# Side-chain substitutions in a minibinder against a DUF3372 domain-containing protein

An arginine on a target helix stood out at this site, placing a positive charge beside a stretch of leucine, isoleucine and phenylalanine side chains. The target was a DUF3372 domain-containing protein from a Pseudomonadota bacterium, possibly represented by a single domain. All structures and outcomes described here were computed, and none came from measurement.

Target sequence: MNQAFLDLIRIRKESPLFRLRTGDEINARVHFLETELGSAQPPGLLIMEVVDEAAGANLDPRFTRMLVALNVTNETMNFSHASFTGANLEKLYGKGAFAQEGGSGALNLPPRSITIWGQR

Starting 67-residue minibinder: MLDFLVELIYALFGGSGSFDILASILYKRVKKAFEEAGNFEEAKQLEELMKKAEEEAEKREIKRKLN

The predicted pose of the binder on its target:
């Protein structure tokens, strides 16, 4: 039952994208996608991306970004973003799902859940 | 759930033995997400846990400087 903690430590150890060291690097790589919806922003969702390409540097050759989705509500939530179109997301942790619907991509996030994907 | 979130923030985004800038940013966003969902008790508990974590990180930085 401590497997979730071990999985998260392994994910951190395997990817420099989770070990950013400066505010400048964080500003260049980390974005919170739910904030782009403005007044349509769903309450209780956090959708964080950590992009691999910044300042000419490639930190993790496996993935172009990490995507971390948090749903703190008691309801199943969906989240879509333009960057999900045609995206190849590999789930690294959690119970969330990702599906393409007619060339559009959407996350399905169970209540009170954390899901991590690496995008290839 | 709440203790797991604190561990997640530190496991993924905290530095070894030190408080990380990204961990602080993420904590503030998670606290806001709880508040937006109406989970104010969870938001308060998260704030208290992170304040303790920040205090411990500050103590370690001061101790390193003295050594």
């Amino acid at each position: 039952m401590n497997q979730a903690f071990l999985d998260l430590i392994r994910i951190r150890k395997e990817s420099p994208l989770f070990r950013l060291r400066t505010g400048d690097e964080i500003n260049a790589r980390v974005h919170f996608l739910e904030t782009e919806l403005g007044s349509a922003q769903p309450p209780g969702l956090l959708i964080m991306e950590v992009v691999d390409e910044a300042a000419g540097a490639n930190l993790d050759p496996r993935f172009t970004r990490m995507l971390v989705a948090l749903n703190v509500t008691n309801e199943t939530m969906n989240f879509s973003h333009a960057s999900f179109t045609g995206a190849n997301l590999e789930k690294l942790y959690g119970k969330g799902a990702f599906a393409q619907e007619g060339g559009s991509g959407a996350l399905n996030l169970p209540p009170r859940s954390i899901t991590i994907w690496g995008q290839r | 759930m709440l203790d797991f979130l604190v561990e997640l923030i530190y496991a993924l985004f905290g530095g070894s033995g030190s408080f990380d800038i990204l961990a602080s940013i993420l904590y503030k966003r998670v606290k806001k997400a709880f508040e937006e969902a109406g989970n104010f008790e969870e938001a308060k508990q998260l704030e208290e846990l992170m304040k303790k974590a920040e205090e411990e990180a500050e103590k370690r930085e001061i101790k390193r400087k003295l050594n």

In the starting model, the binder's first helix lay against target L8, Y93 and I114, and the backbone around its end hydrogen-bonded to that arginine, R12. The second helix ran from target I26 past F32 and L70 to P43. In each round, a script made one or more substitutions in the binder that was then the running best.

## Round 1: V30K

With V30K, in the binder's second helix, the modelled interface deteriorated. The valine had rested against target L70, whereas the lysine variant could not be placed reliably on the target. A charge was probably unwelcome on this nonpolar patch, and the starting design remained the running best.

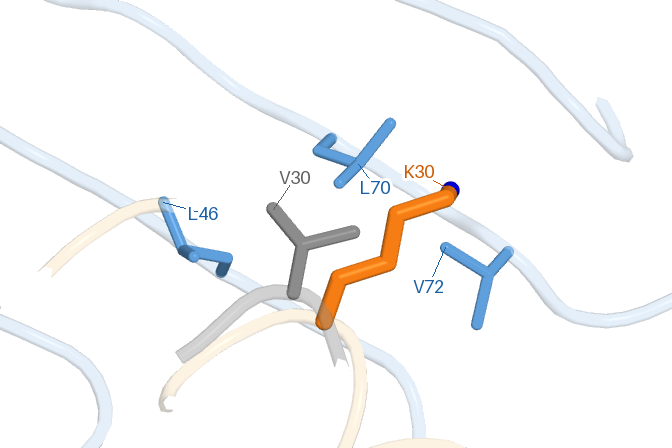
V30K overlaid on the earlier pose, with the old side chain in gray, the new one in orange, and target L46, L70 and V72 in blue. Only one of the repeated predictions is pictured each time, with dashes for its possible hydrogen bonds; a bond that most other predictions lack is treated as absent in the text.

## Round 2: A23D

A23D raised computed binding and was carried forward. The alanine, in the second helix, had made no lasting contact, but the aspartate formed a salt bridge with target R12, a plausible source of the gain. Binder G14 lost its backbone hydrogen bond to R12. Near the N-terminus, binder D3 paired with target R112 and binder L5 reached target V72 and R112, while binder M1 and F4 gave up contacts.

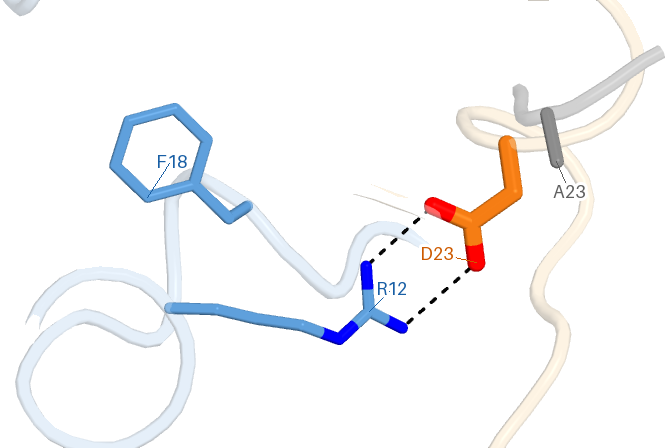
A23D beside target R12 and F18.

## Round 3: D3E

Computed binding went down with D3E, which was discarded. The aspartate in the binder's N-terminal loop had formed a salt bridge with target R112, but the glutamate found no stable partner. The pose shifted, and binder F4 replaced L5 against target L70, V72 and R112. Charge alone was apparently insufficient here, and side-chain length seemed to matter too.

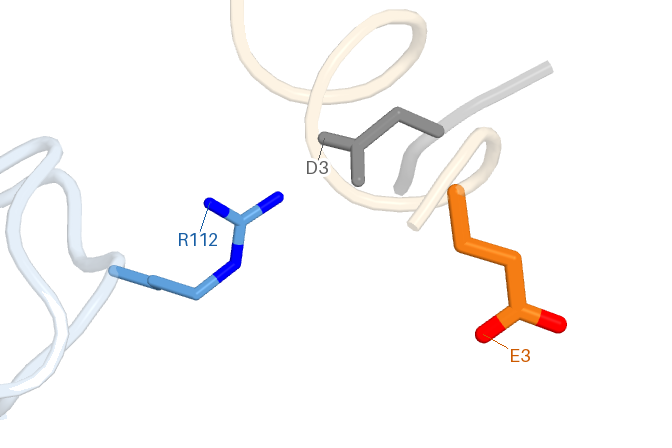
D3E with target R112.

## Round 4: E36S+E54K

The modelled interface improved with E36S+E54K, giving a new running best. Late in the second helix, the glutamate had only grazed target P43 and G44. The serine settled against P43 and hydrogen-bonded to the G44 backbone, as a short hydroxyl side chain can when close to a loop. Binder position 54, in the third helix, had no persistent contact before or after. The serine offered the more visible explanation, although neither substitution was tested alone.

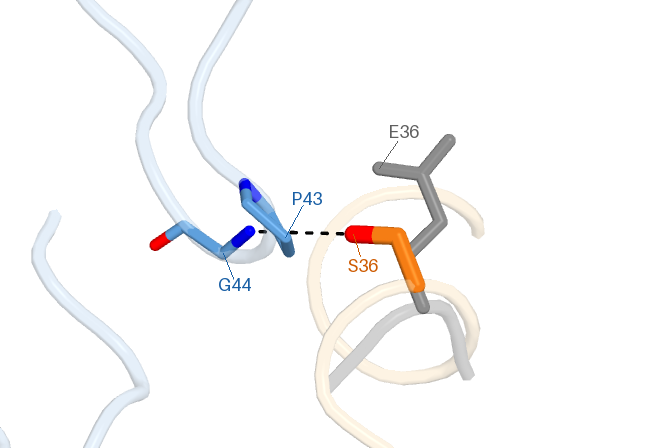
E36S next to target P43 and G44.

## Round 5: A33T

A33T left computed binding about level, so the running best stood. In the second helix, the threonine kept the alanine's contact with target G44 and added L45 and V72, while binder L12 parted from target F18. These changes may have offset each other.

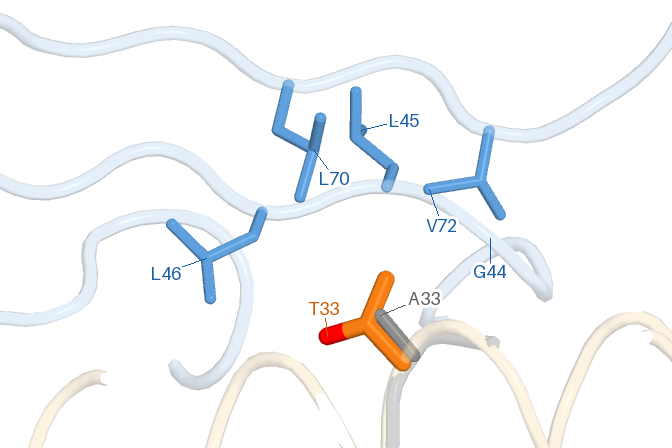
A33T among target G44, L45, L46, L70 and V72.

## Round 6: I25M+V30L

I25M+V30L, both in the second helix, lowered computed binding and were dropped. The methionine stayed on target F32 but exchanged target I26 for target V30, and the leucine met target L46 in place of L70. Binder L12 and S16 lost hydrogen bonds to target R12, although new contacts appeared elsewhere. The original β-branched side chains may have seated the helix better, but the two effects could not be separated.

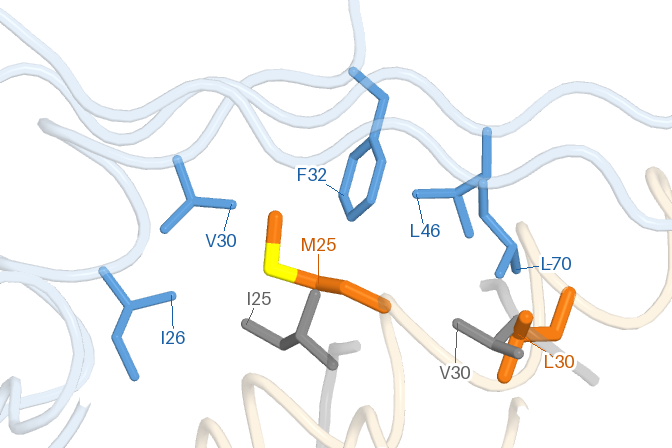
I25M+V30L with target I26, V30, F32, L46 and L70.

## Round 7: D3W+L22I

Under D3W+L22I the modelled interface deteriorated sharply, and the pair was rejected. The tryptophan forfeited the salt bridge to target R112 and held no contact of its own. Binder L22, early in the second helix, had nestled among target F18, L20, I26 and V30, with a main-chain hydrogen bond to L20; the isoleucine retained only I26. Either the missing charge or the altered branching could have accounted for much of the loss.

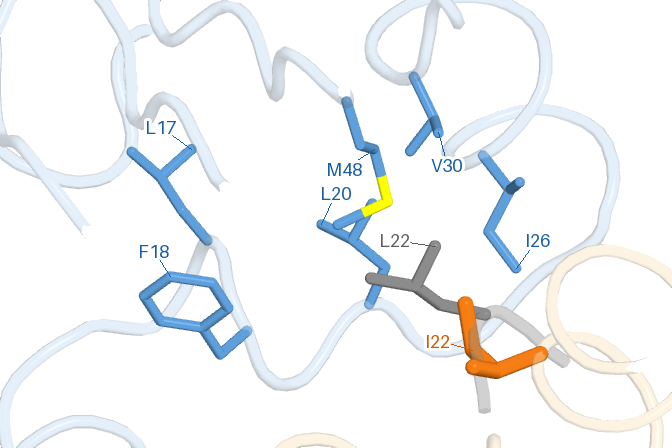
L22I amid target residues including F18, L20, I26 and V30.

## Round 8: A11I+L12R+S16Y

A11I+L12R+S16Y sent computed binding far down and was not kept. At the end of the first helix, binder L12 had touched target L8, F18 and I116 and hydrogen-bonded through its backbone to target R12. The incoming arginine merely brushed R12, possibly because like charges repel. The tyrosine in the following loop lost the serine's hydrogen bond to target R12, and the isoleucine traded target F5 for I114. The pose also moved and the salt bridge to target R112 broke, with no single substitution identifiable as the cause.

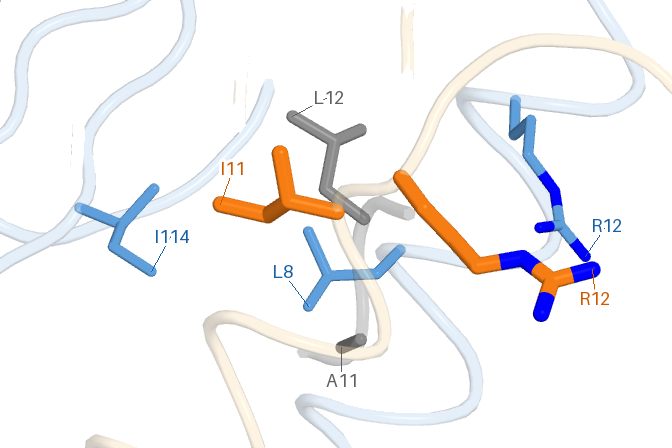
A11I+L12R with target L8, R12 and I114, the old binder overlaid on the new pose.

## Round 9: I21A+A33T

I21A+A33T improved the modelled interface, and both were retained. At the start of the second helix, the isoleucine had leaned on target R21 and T22. The alanine kept R21 and made a main-chain hydrogen bond with target L20. The threonine again reached target G44, L45 and V72, while binder L26 left target L46. Because A33T alone had been neutral in the same background, the gain pointed to I21A, at least alongside the threonine. A smaller side chain may have let the backbones approach.

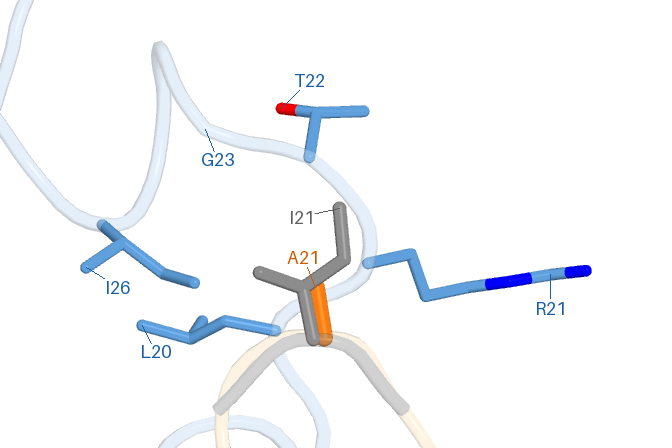
I21A near target L20, R21, T22 and I26.

## Round 10: L12P

Computed binding fell steeply with L12P, so the leucine stayed. The proline touched target F18 and V68 but lost the contact with I116 and the backbone hydrogen bond to R12. Farther away, binder D3 separated from target R112, and binder F4 displaced L5 from target L70 and V72. Proline lacks an amide hydrogen and restricts the backbone, which probably disturbed the seating of the first helix.

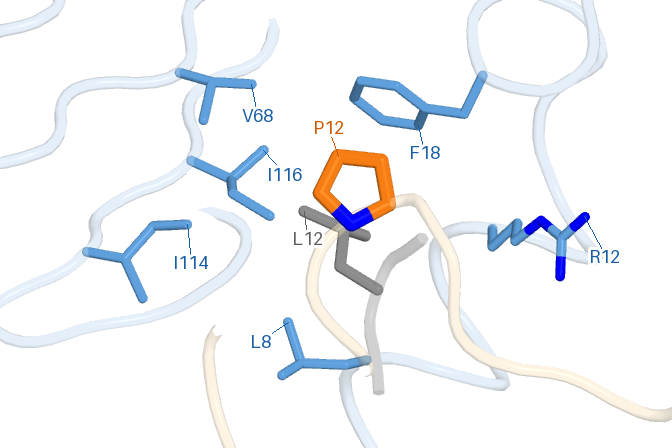
L12P with target residues including R12, F18, V68 and I116.

## Round 11: L26A

With L26A, computed binding went up and the variant became the running best. The leucine, midway along the second helix, had lain against target F32 and M48, whereas the alanine only skimmed M48. On either side, however, binder A21 gained target I26 and binder T33 gained target L46. Removing bulk may have allowed the whole helix to fit more closely.

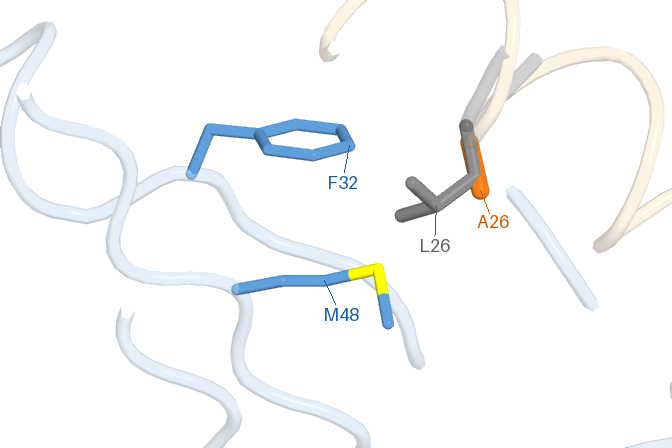
L26A facing target F32 and M48.

## Round 12: L2I

The modelled interface was essentially unchanged by L2I, which was not adopted. Neither side chain at this N-terminal loop position engaged the target consistently, in keeping with the result.

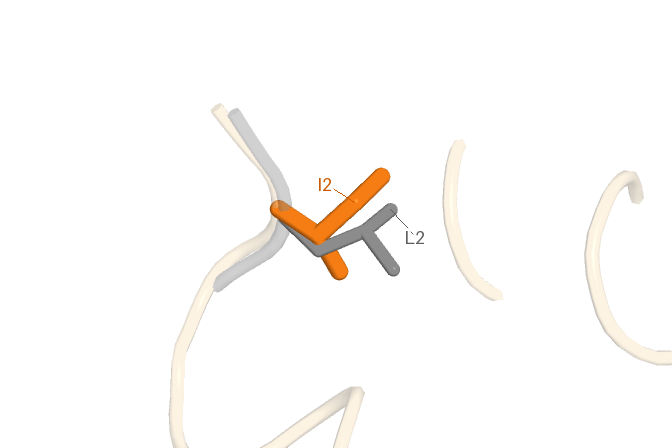
L2I, with no target residue near enough to be drawn.

## Round 13: M1Q+S18D+D20T

M1Q+S18D+D20T improved the modelled interface and was carried forward. In the loop between the first two helices, binder D18 replaced the serine's hydrogen bond to target R12 with a salt bridge and kept the backbone bond. Binder T20 gave up the former aspartate's salt bridge to R12, remained against target R19 and R21, and hydrogen-bonded to the backbone of target L20. Binder S16 gained target I9, binder A21 lost target T22 and I26, and position 1 stayed unengaged. Moving the charge may have let the loop satisfy both the arginine and the target backbone, though the contributions were not isolated.

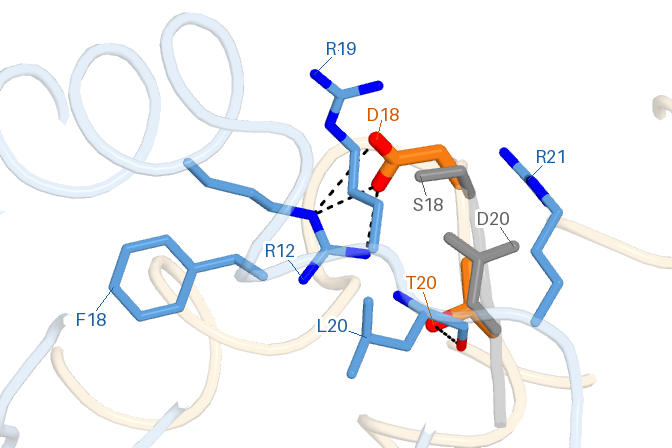
S18D+D20T beside target R12, R19, L20 and R21.

## Round 14: L5Y+V30W+N39M

L5Y+V30W+N39M brought a large drop in computed binding and was set aside. In the first helix, the tyrosine hydrogen-bonded to the backbone of target R112 but lost the leucine's hold on target L70 and V72. The tryptophan spread over target L46, V68 and L70. The methionine, in the loop after the second helix, touched target V72 but lacked the asparagine's hydrogen bond to its backbone. Binder L8, I9 and A11 also lost contacts, suggesting that the aromatic rings may have crowded the first helix away.

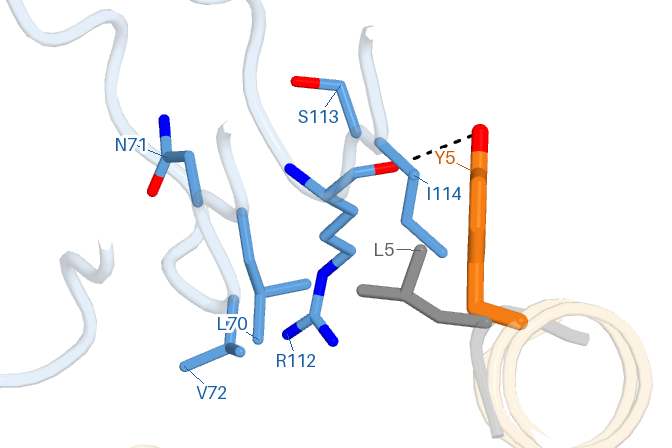
L5Y with target residues including L70, V72, R112 and I114.

## Round 15: R29Y+V30D+T33S

After R29Y+V30D+T33S, all in the second helix, the modelled interface deteriorated severely, and the running best was unchanged. Binder R29 had covered target F32, binder V30 had met target L70, and binder T33 had spanned target G44 to L46 and V72. The variant gave no dependable pose from which to read new contacts. As in round 1, a charge at binder position 30 was a reasonable suspect, but the other substitutions could also have contributed.

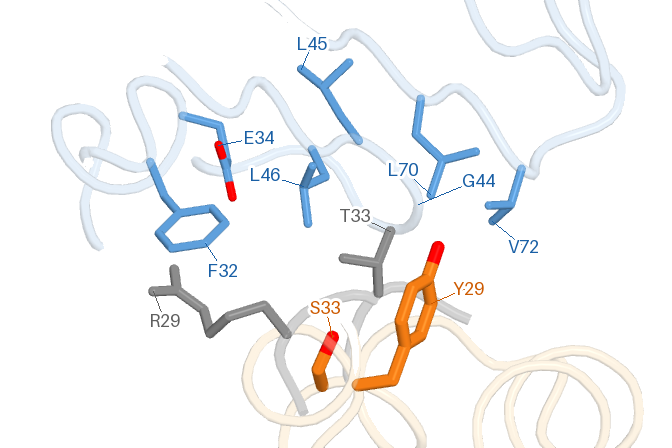
R29Y+T33S overlaid on the earlier pose, near target F32, G44, L45, L46 and V72.

## Round 16: D3P+T20I+A26I

Computed binding went down markedly with D3P+T20I+A26I, and none of them was kept. The proline removed the salt bridge to target R112. Binder I20, lacking a hydroxyl, lost the hydrogen bond to target L20, and nearby binder D18 lost its salt bridge to target R12. Binder I26 reached target I26, V30 and M48, but this added packing apparently either failed to repay the polar losses or itself crowded the helix.

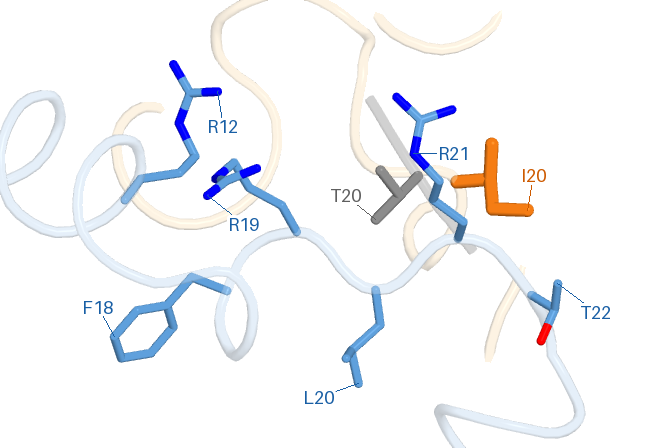
T20I near target R12, R19, L20 and R21.

## The resulting design

The overall best was the design from round 13, carrying M1Q+S18D+D20T+I21A+A23D+L26A+A33T+E36S+E54K. Its computed binding was far above that of the start, and its interface was predicted with confidence.

Final sequence: QLDFLVELIYALFGGSGDFTALDSIAYKRVKKTFESAGNFEEAKQLEELMKKAKEEAEKREIKRKLN

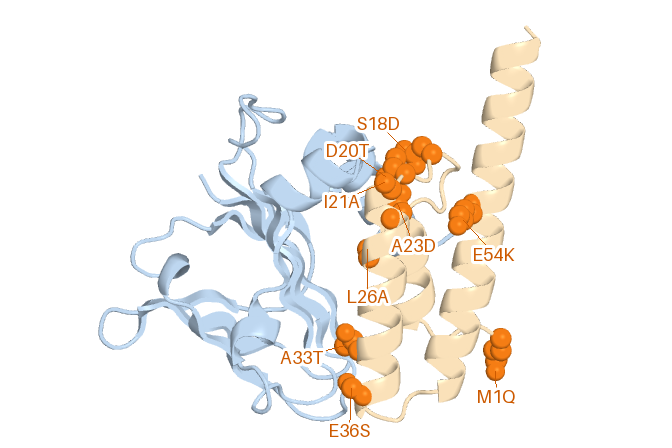
The final complex, with the target in pale blue, the binder in pale orange and side chains that differ from the start as orange spheres.

## What the predictions favored

The predictions favored acidic partners for the target's arginines: aspartates at binder positions 18 and 23 for R12, and at position 3 for R112, where even glutamate fell short. Against the target's loops, the preferred binder residues were small and made hydrogen bonds to the backbone, as T20 and A21 did at target L20, and S36 at target G44.

The nonpolar surface was carried by aliphatic binder side chains, notably L5 against target V72 and I114, L12 against target F18 and I116, L22 among target F18, L20 and I26, and V30 against target L70. At binder position 26, alanine was favored over leucine despite touching less of the target.

The predictions argued directly against proline at binder position 12 and lysine at 30. With less certainty, because the substitutions came in groups, they also disfavored arginine at 12, isoleucine at 20 or 22, aspartate at 30, and larger side chains at 5 or 30. Extra packing was generally a poor exchange when the bonds to target R12 or R112 were lost with it.